User: Which surface of this glutaredoxin-like protein does the nanobody cover?

Target: MSTNRRILTKKTENISNFINNYHSDVINEVEESITNNRVVVVGMAYNPHVSKVNKVLGEQGVQFKYLEYGSYFSMWSQRLSIKMFTGFPTYPQVFVDGTLIGGCDDTIKELNEGTLFNDLKKK

Starting nanobody: QVQLQESGGGLVQPGGSLRLSCAASGSISSIDAMGWYRQAPGKQRELVAAIPDDRPLPYADSVKGRFTISRDNAKNTVYLQMNSLKPEDTAVYYCTAVDEARNLHYWGQGTQVTVSS

Predicted complex (target, then binder):
């Protein structure tokens, strides 16, 4: 389902090229990971919500790929580029079958009340 | 709109102690982490200690066991207790604060610490 967030569409060609290339290697890695793994967690070091969601997914036996981009004190622009790509302004960002489901609280809610993880949990 | 005010720097003999303070004011409810960098003359800035909530991150190897970071949430203040100071600890110490969601990084003006006999 697409979002209804306003995105400015009129840009000069030079600025569009800058935007398209802004940390494109990072975006490629995230896209490849989402394509190749059913569950992906994108996070950052020392973030307690990232630690919590990884712990909860592990406890439920959910296999996931974890991508880490810096800490509160490094890789700020790489993390910004991911926020620009997804439109979601915080970490973690959790993906199931290529769909962004949200952060830590959203993931725990989906595990407890939803169906997206039903065939991903260990018996 | 976050302002950081450092204090507690000064001149101290080797083996001495100092306690740095950094008080945050303004729109501080969104601050995720606070910490301390230092920069010695001719050196690059070095993250010394940081505290994203009430639990410190691992310290720089050069200060482990000698420095302790803590946070007083009621006063919106972070402290750096520096014990067993050495001449190589001589630097300007900068308080920093991070608002991750807004991609904002704040810096204090720095406080000089000089360890010399």
């Amino acid at each position: 389902m697409s979002t209804n967030r306003r995105i400015l569409t009129k840009k000069t060609e030079n600025i569009s090229n800058f935007i398209n290339n802004y940390h494109s290697d990072v975006i490629n890695e995230v896209e490849e990971s989402i394509t190749n793994n059913r569950v992906v967690v994108v996070g950052m070091a020392y973030n307690p919500h990232v630690s919590k969601v990884n712990k909860v997914l592990g406890e439920q036996g959910v296999q996931f790929k974890y991508l880490e981009y810096g800490s509160y004190f490094s890789m700020w622009s790489q993390r910004l580029s991911i926020k620009m790509f997804t439109g979601f302004p915080t970490y973690p960002q959790v993906f199931v079958d290529g769909t962004l489901i949200g952060g830590c609280d959203d993931t725990i809610k989906e595990l407890n009340e939803g169906t997206l993880f039903n065939d991903l949990k260990k018996k | 709109q976050v302002q950081l005010q450092e204090s507690g720097g000064g001149l101290v003999q080797p083996g001495g102690s100092l306690r740095l303070s950094c008080a945050a004011s303004g729109s501080i409810s969104s601050i995720d982490a606070m910490g301390w960098y230092r920069q010695a003359p001719g050196k690059q800035r070095e993250l010394v200690a940081a505290i994203p909530d009430d639990r410190p991150l691992p310290y720089a190897d050069s200060v482990k066991g000698r420095f302790t970071i803590s946070r007083d949430n009621a006063k919106n203040t972070v402290y750096l207790q520096m014990n067993s100071l050495k001449p190589e600890d001589t630097a300007v110490y900068y308080c920093t604060a991070v608002d991750e969601a807004r991609n904002l990084h704040y810096w204090g003006q720095g406080t000089q610490v000089t360890v010399s006999s």

Reply: It covers a patch of loops and helices displaying the target's aromatic Tyr46, Tyr72, Phe73 and Trp76, beside its positively charged Arg79 and Lys83. Numbering runs sequentially along each chain, without an antibody scheme. All structures and binding effects here are computed estimates, untested by experiment.

User: Does swapping the binder's Ala101 to Ser weaken or strengthen its grip?

Reply: Neither; the predicted grip is essentially unchanged. Both small side chains only graze target Lys83, Pro89 and Thr90 from CDR3, so the hydroxyl seems to add little. The starting design remains the incumbent, the best so far, on which each mutant is built.

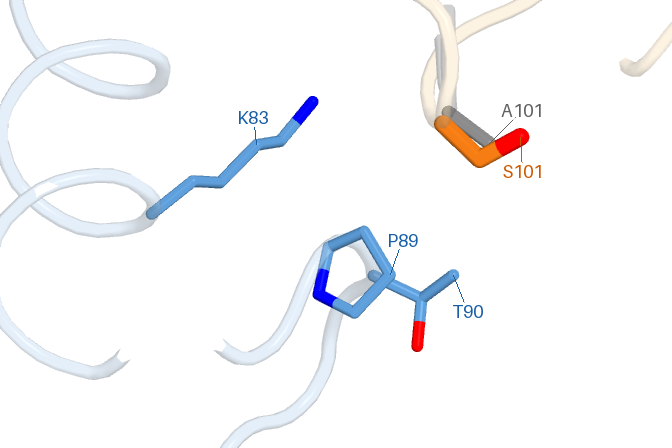
Ala101 to Ser near target Lys83, Pro89 and Thr90, with the old side chain gray, the new one orange and the target's residues blue. Each close-up shows one of several predicted models, with close polar atoms joined by dashes; the text counts only contacts that most of the models share.

User: Might Ala50 to Ile, Val98 to Ile and Ala101 to Glu bind more poorly?

Reply: Yes, far poorer binding is expected, and no reliable pose emerges. In the incumbent, Ala50 in CDR2 and Val98 in CDR3 both lie against target Phe73. Larger side chains may crowd that ring, though no swap is isolated.

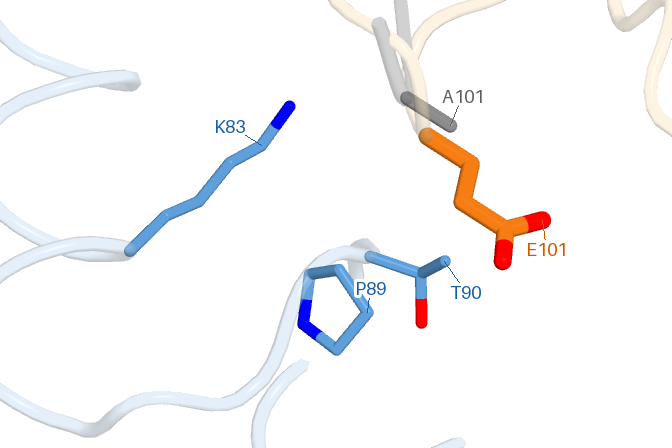
Ala101 to Glu, with target Lys83, Pro89 and Thr90.

User: Do Ala33 to Gly, Asp53 to Lys, Thr96 to Ser and Ala101 to Arg damage the interface?

Reply: Yes, predicted binding suffers. Trimming positions 33 and 96 leaves both just brushing target Phe73, and binder Asn103 loses its hydrogen bond to target Lys83. Lys53 stays marginal, and Arg101's new contact with target Thr90 apparently cannot compensate.

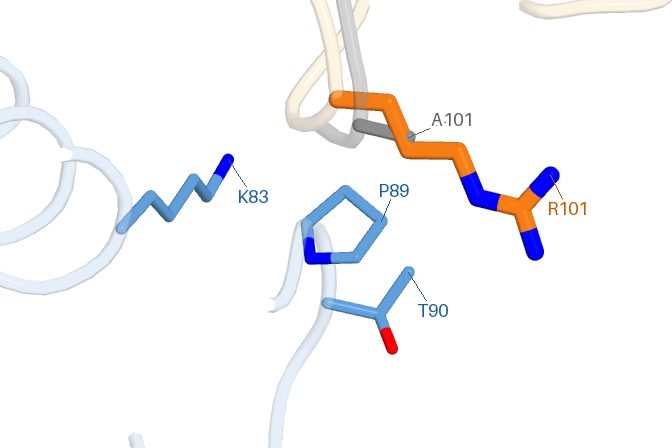
Ala101 to Arg, with target Lys83, Pro89 and Thr90.

User: Could Arg55 to Glu, Leu57 to Gly and Ala101 to Arg cost some grip?

Reply: Yes, the modelled grip loosens. Arg101 reaches target Pro89 and Thr90, and position 55 makes no lasting contact either way. The likeliest cost is in CDR2, where glycine removes Leu57's hydrophobic packing against target Tyr46 and Phe73.

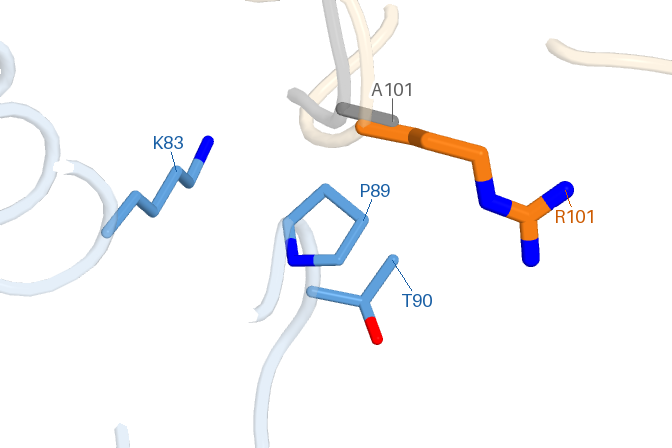
Ala101 to Arg beside target Lys83, Pro89 and Thr90.

User: Do Ala50 to Val, Pro52 to Tyr, Leu57 to Phe and Thr96 to Gly weaken or strengthen binding?

Reply: They are predicted to weaken it. Tyr52 adds target Pro48, and binder His105 and Trp107 gain contacts with target Trp76. Val50 keeps target Phe73 and Trp107 reaches it, but positions 33, 57 and 96 no longer pack there. That disturbed fit may outweigh the gains.

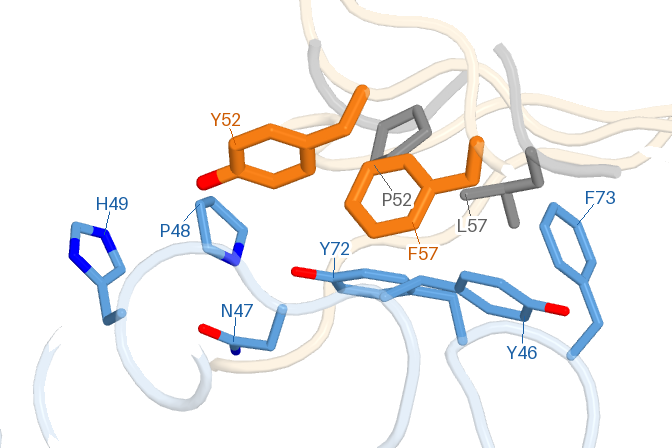
Pro52 to Tyr and Leu57 to Phe, with target Tyr46, Pro48, Tyr72 and Phe73.

User: Might Asp32 to Ser, Gly35 to Arg and Leu57 to Arg bind more poorly?

Reply: Yes, much poorer binding is expected, with no dependable pose. Asp32 in CDR1 normally meets target Tyr72, while Gly35 and Leu57 border target Phe73. Two long, charged arginines plausibly fit badly around that nonpolar ring.

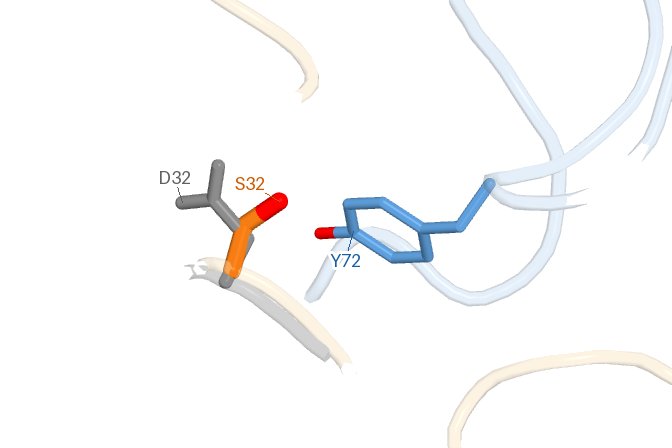
Asp32 to Ser near target Tyr72, with the mutant laid onto the incumbent's pose.

User: Does Asn103 to Tyr damage the interface?

Reply: Yes, predicted binding suffers badly, and the binder's placement becomes uncertain. Asn103 in CDR3 hydrogen-bonds to target Lys83. A bulky ring probably cannot make that bond in the same space.

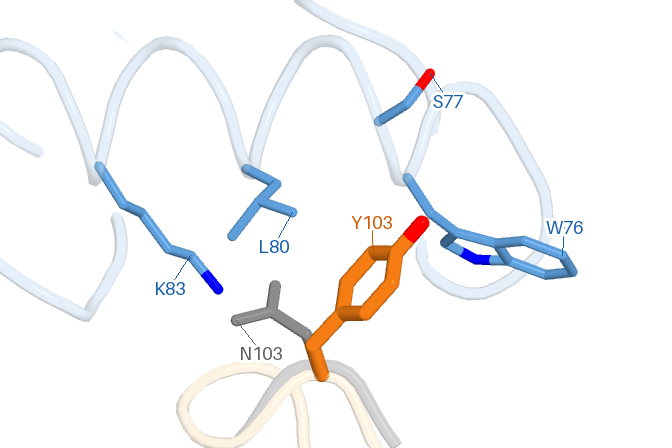
Asn103 to Tyr, with target Trp76, Ser77, Leu80 and Lys83.

User: Could Glu100 to Met cost some grip?

Reply: Yes, the predicted grip loosens drastically, leaving no trustworthy pose. Glu100 in CDR3 rests against target Met44 and Tyr72 and forms salt bridges with target Arg79 and Lys83. Methionine has similar reach but no charge, suggesting that those bridges anchor the loop.

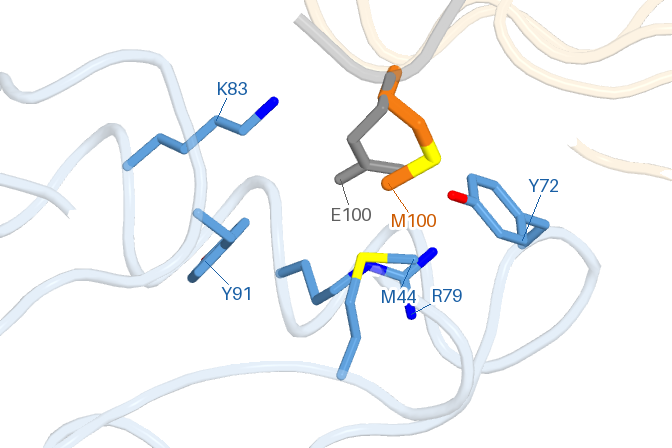
Glu100 to Met, with target Met44, Tyr72, Arg79, Lys83 and Tyr91.

User: Do Asp53 to Glu, Leu57 to Gly and His105 to Gln weaken or strengthen the grip?

Reply: They weaken it in the prediction. Glu53 gains packing on target Pro48 and a hydrogen bond to target His49, and Gln105 keeps target Trp76. However, Gly57 loses its contacts, and binder Ala33 and Thr96 slip off target Phe73, which probably matters more.

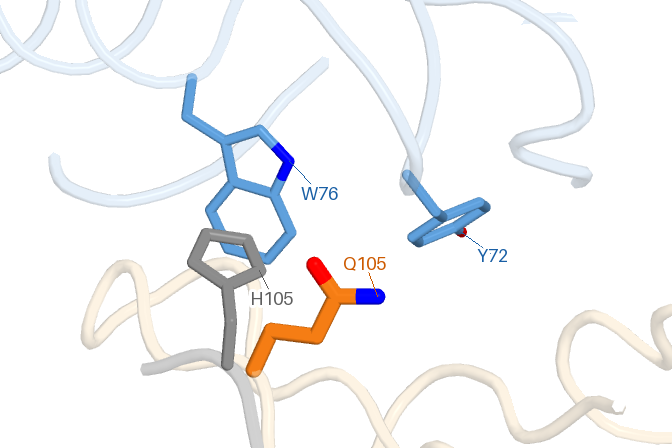
His105 to Gln, with target Tyr72 and Trp76.

User: Might Pro52 to Thr, Ala101 to Ser and Asn103 to Ser bind more poorly?

Reply: No; this mutant is expected to bind better and becomes the incumbent. Thr52 still meets target Tyr72, Ser103 keeps the bond to target Lys83, and Ser101 stays peripheral. Binder Tyr37 actually loses target Phe73, so the contacts don't explain the gain.

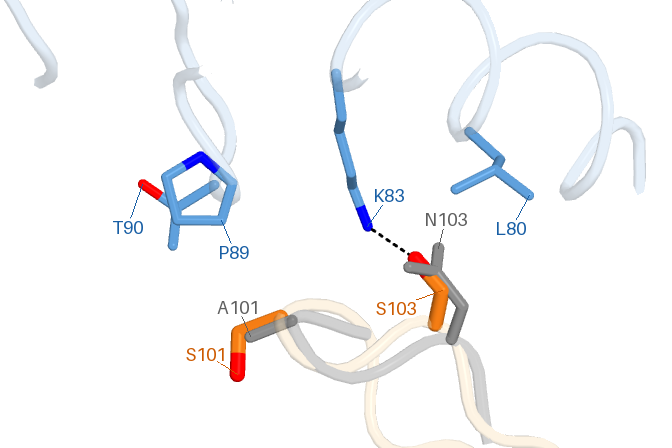
Asn103 to Ser and Ala101 to Ser, with target Leu80, Lys83, Pro89 and Thr90.

User: Do Ala33 to Glu, Thr96 to Phe, Val98 to Leu and Ser103 to Gln damage the interface?

Reply: Yes, predicted binding suffers severely, and no convincing pose remains. Three swaps enlarge residues lining target Phe73, one adding charge, while the fourth lengthens the partner of target Lys83. Crowding is plausible, but the blame cannot be divided.

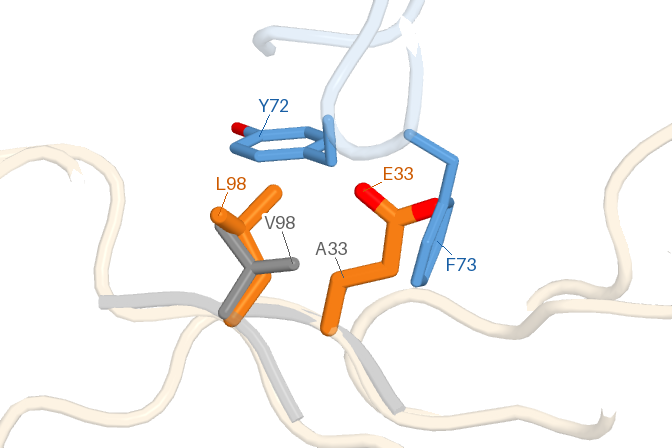
Ala33 to Glu and Val98 to Leu near target Tyr72 and Phe73, with the mutant laid onto the incumbent's pose.

User: Could His105 to Arg cost some grip?

Reply: No, the modelled grip stays about as before. Both side chains lie against target Trp76, so this CDR3 position seems to tolerate either shape. The incumbent stands.

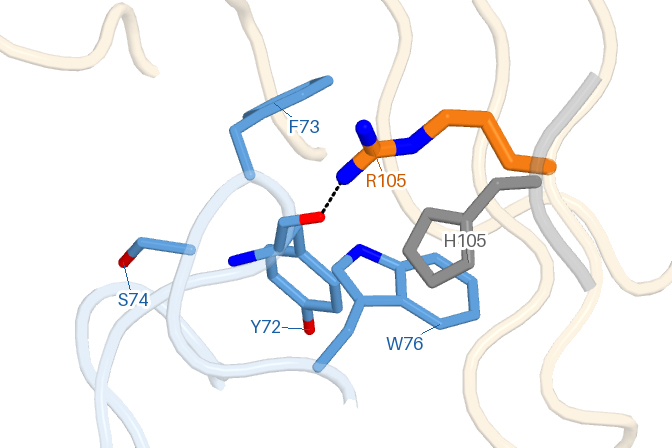
His105 to Arg, with target Tyr72, Phe73, Ser74 and Trp76.

User: Do Asp54 to Met, Arg55 to Gly, Ser103 to Asn and His105 to Arg weaken or strengthen binding?

Reply: They are predicted to strengthen it, and all four carry forward. Asp54 had no stable contact, whereas flexible, nonpolar Met54 spreads across target Tyr46, Asn47, Pro48 and Ser51. Binder Thr52 gains a hydrogen bond to the target's Tyr46 backbone, and Tyr37 replaces Thr96 against target Phe73. Gly55 stays clear, and positions 103 and 105 keep their partners. Met54 is the likeliest contributor, though it is not tested alone.

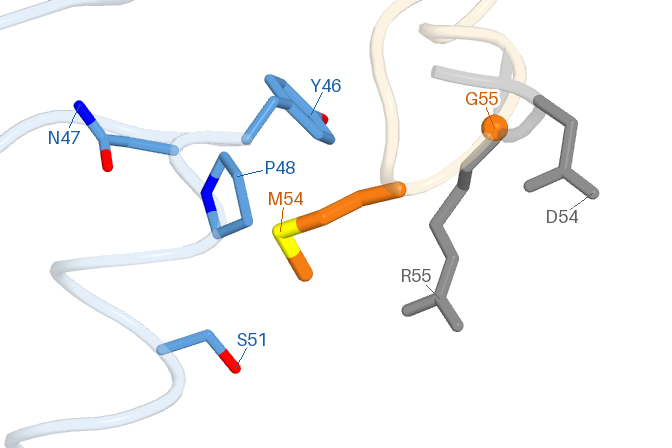
Asp54 to Met and Arg55 to Gly near target Tyr46, Asn47, Pro48 and Ser51, with the old binder laid onto the new pose.

User: Might Leu57 to Gly, Ser101 to Met and Arg105 to Gln bind more poorly?

Reply: Yes, poorer binding is expected. Met101 settles against target Pro89 and Thr90, and Gln105 retains target Trp76. But Gly57 loses target Phe73 and scarcely reaches target Tyr46, again pointing to the missing leucine.

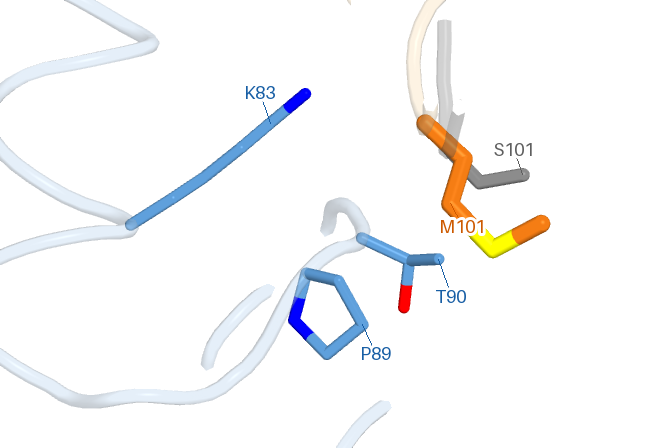
Ser101 to Met, with target Lys83, Pro89 and Thr90.

User: Do Met54 to Asp, Leu57 to Gly, Ser101 to Phe and Arg105 to Gln damage the interface?

Reply: Yes, predicted binding suffers heavily. Asp54 touches target Pro48 and hydrogen-bonds to target Ser51, but gives up target Tyr46, which Gly57 also largely abandons. Phe101 and Gln105 pack much as in the previous mutant, while binder Asn103 loses its bond to target Lys83. Losses in both loops probably add up.

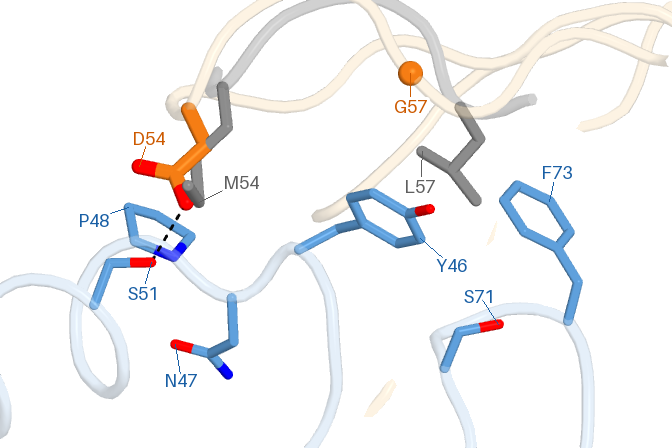
Met54 to Asp and Leu57 to Gly, with target Tyr46, Pro48, Ser51 and Phe73.

User: Could Thr52 to Ser cost some grip?

Reply: No, the predicted grip tightens, making this the incumbent. Serine keeps the hydrogen bond to the target's Tyr46 backbone and the contact with target Tyr72. Binder Val98 gains target Trp76 as Tyr37 leaves target Phe73. Dropping a methyl group may let the binder settle better, though the contacts leave the cause open.

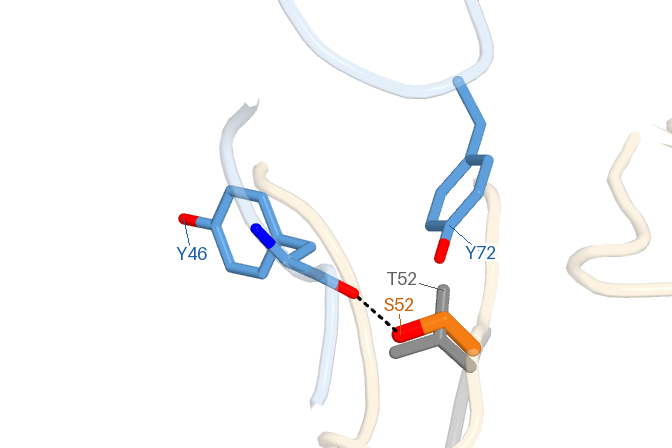
Thr52 to Ser, with target Tyr46 and Tyr72.

User: Do Pro56 to Arg, Glu100 to Tyr, Asn103 to Asp and Arg105 to Leu weaken or strengthen the grip?

Reply: They are predicted to weaken it greatly. Tyr100 packs widely and hydrogen-bonds to target Arg79, but forfeits both salt bridges. Asp103's new bridge to target Lys83 apparently cannot make up for that. Leu105 also loses target Trp76, Ser52 loses its hydrogen bond, and Arg56 stays marginal.

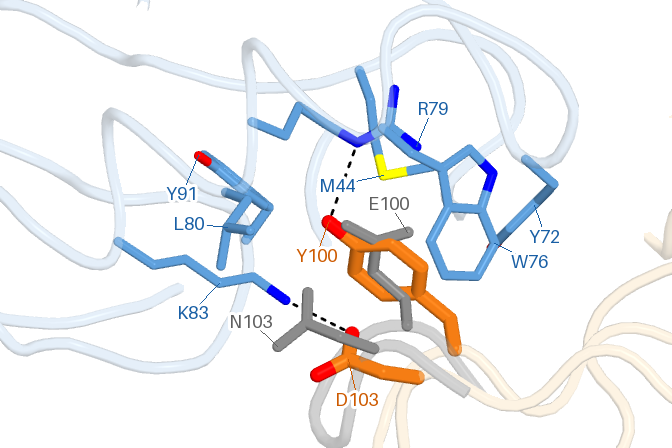
Glu100 to Tyr and Asn103 to Asp, with target Met44, Tyr72, Trp76, Arg79, Lys83 and Tyr91.

User: Which design is best overall, and what does this target want?

Reply: The best carries Pro52 to Ser, Asp54 to Met, Arg55 to Gly, Ala101 to Ser and His105 to Arg. It is predicted to bind far better than the start, with a confidently modelled interface.

Final nanobody: QVQLQESGGGLVQPGGSLRLSCAASGSISSIDAMGWYRQAPGKQRELVAAISDMGPLPYADSVKGRFTISRDNAKNTVYLQMNSLKPEDTAVYYCTAVDESRNLRYWGQGTQVTVSS

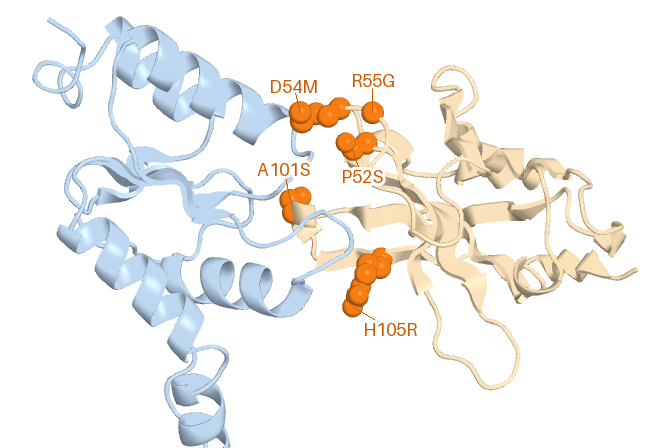
The final complex, with the target pale blue, the binder pale orange and the side chains that differ from the start as orange spheres.

The predictions favor a snug lining around target Tyr72 and Phe73, with small Ala33 and Ala50 and nonpolar Leu57 and Val98. Toward target Tyr46, they favor a small hydroxyl at binder position 52 and, less certainly, methionine at 54. Target Arg79 and Lys83 call for negatively charged Glu100, supported by a compact hydrogen-bonding Asn or Ser at 103. Either His or Arg at 105 suits target Trp76, and no mutant with a large residue at 101 improves.

The clearest things to avoid are removing the charge at 100 and placing a bulky ring at 103. On the evidence of combined swaps, the predictions also disfavor glycine at 57 and added bulk or charge around target Phe73.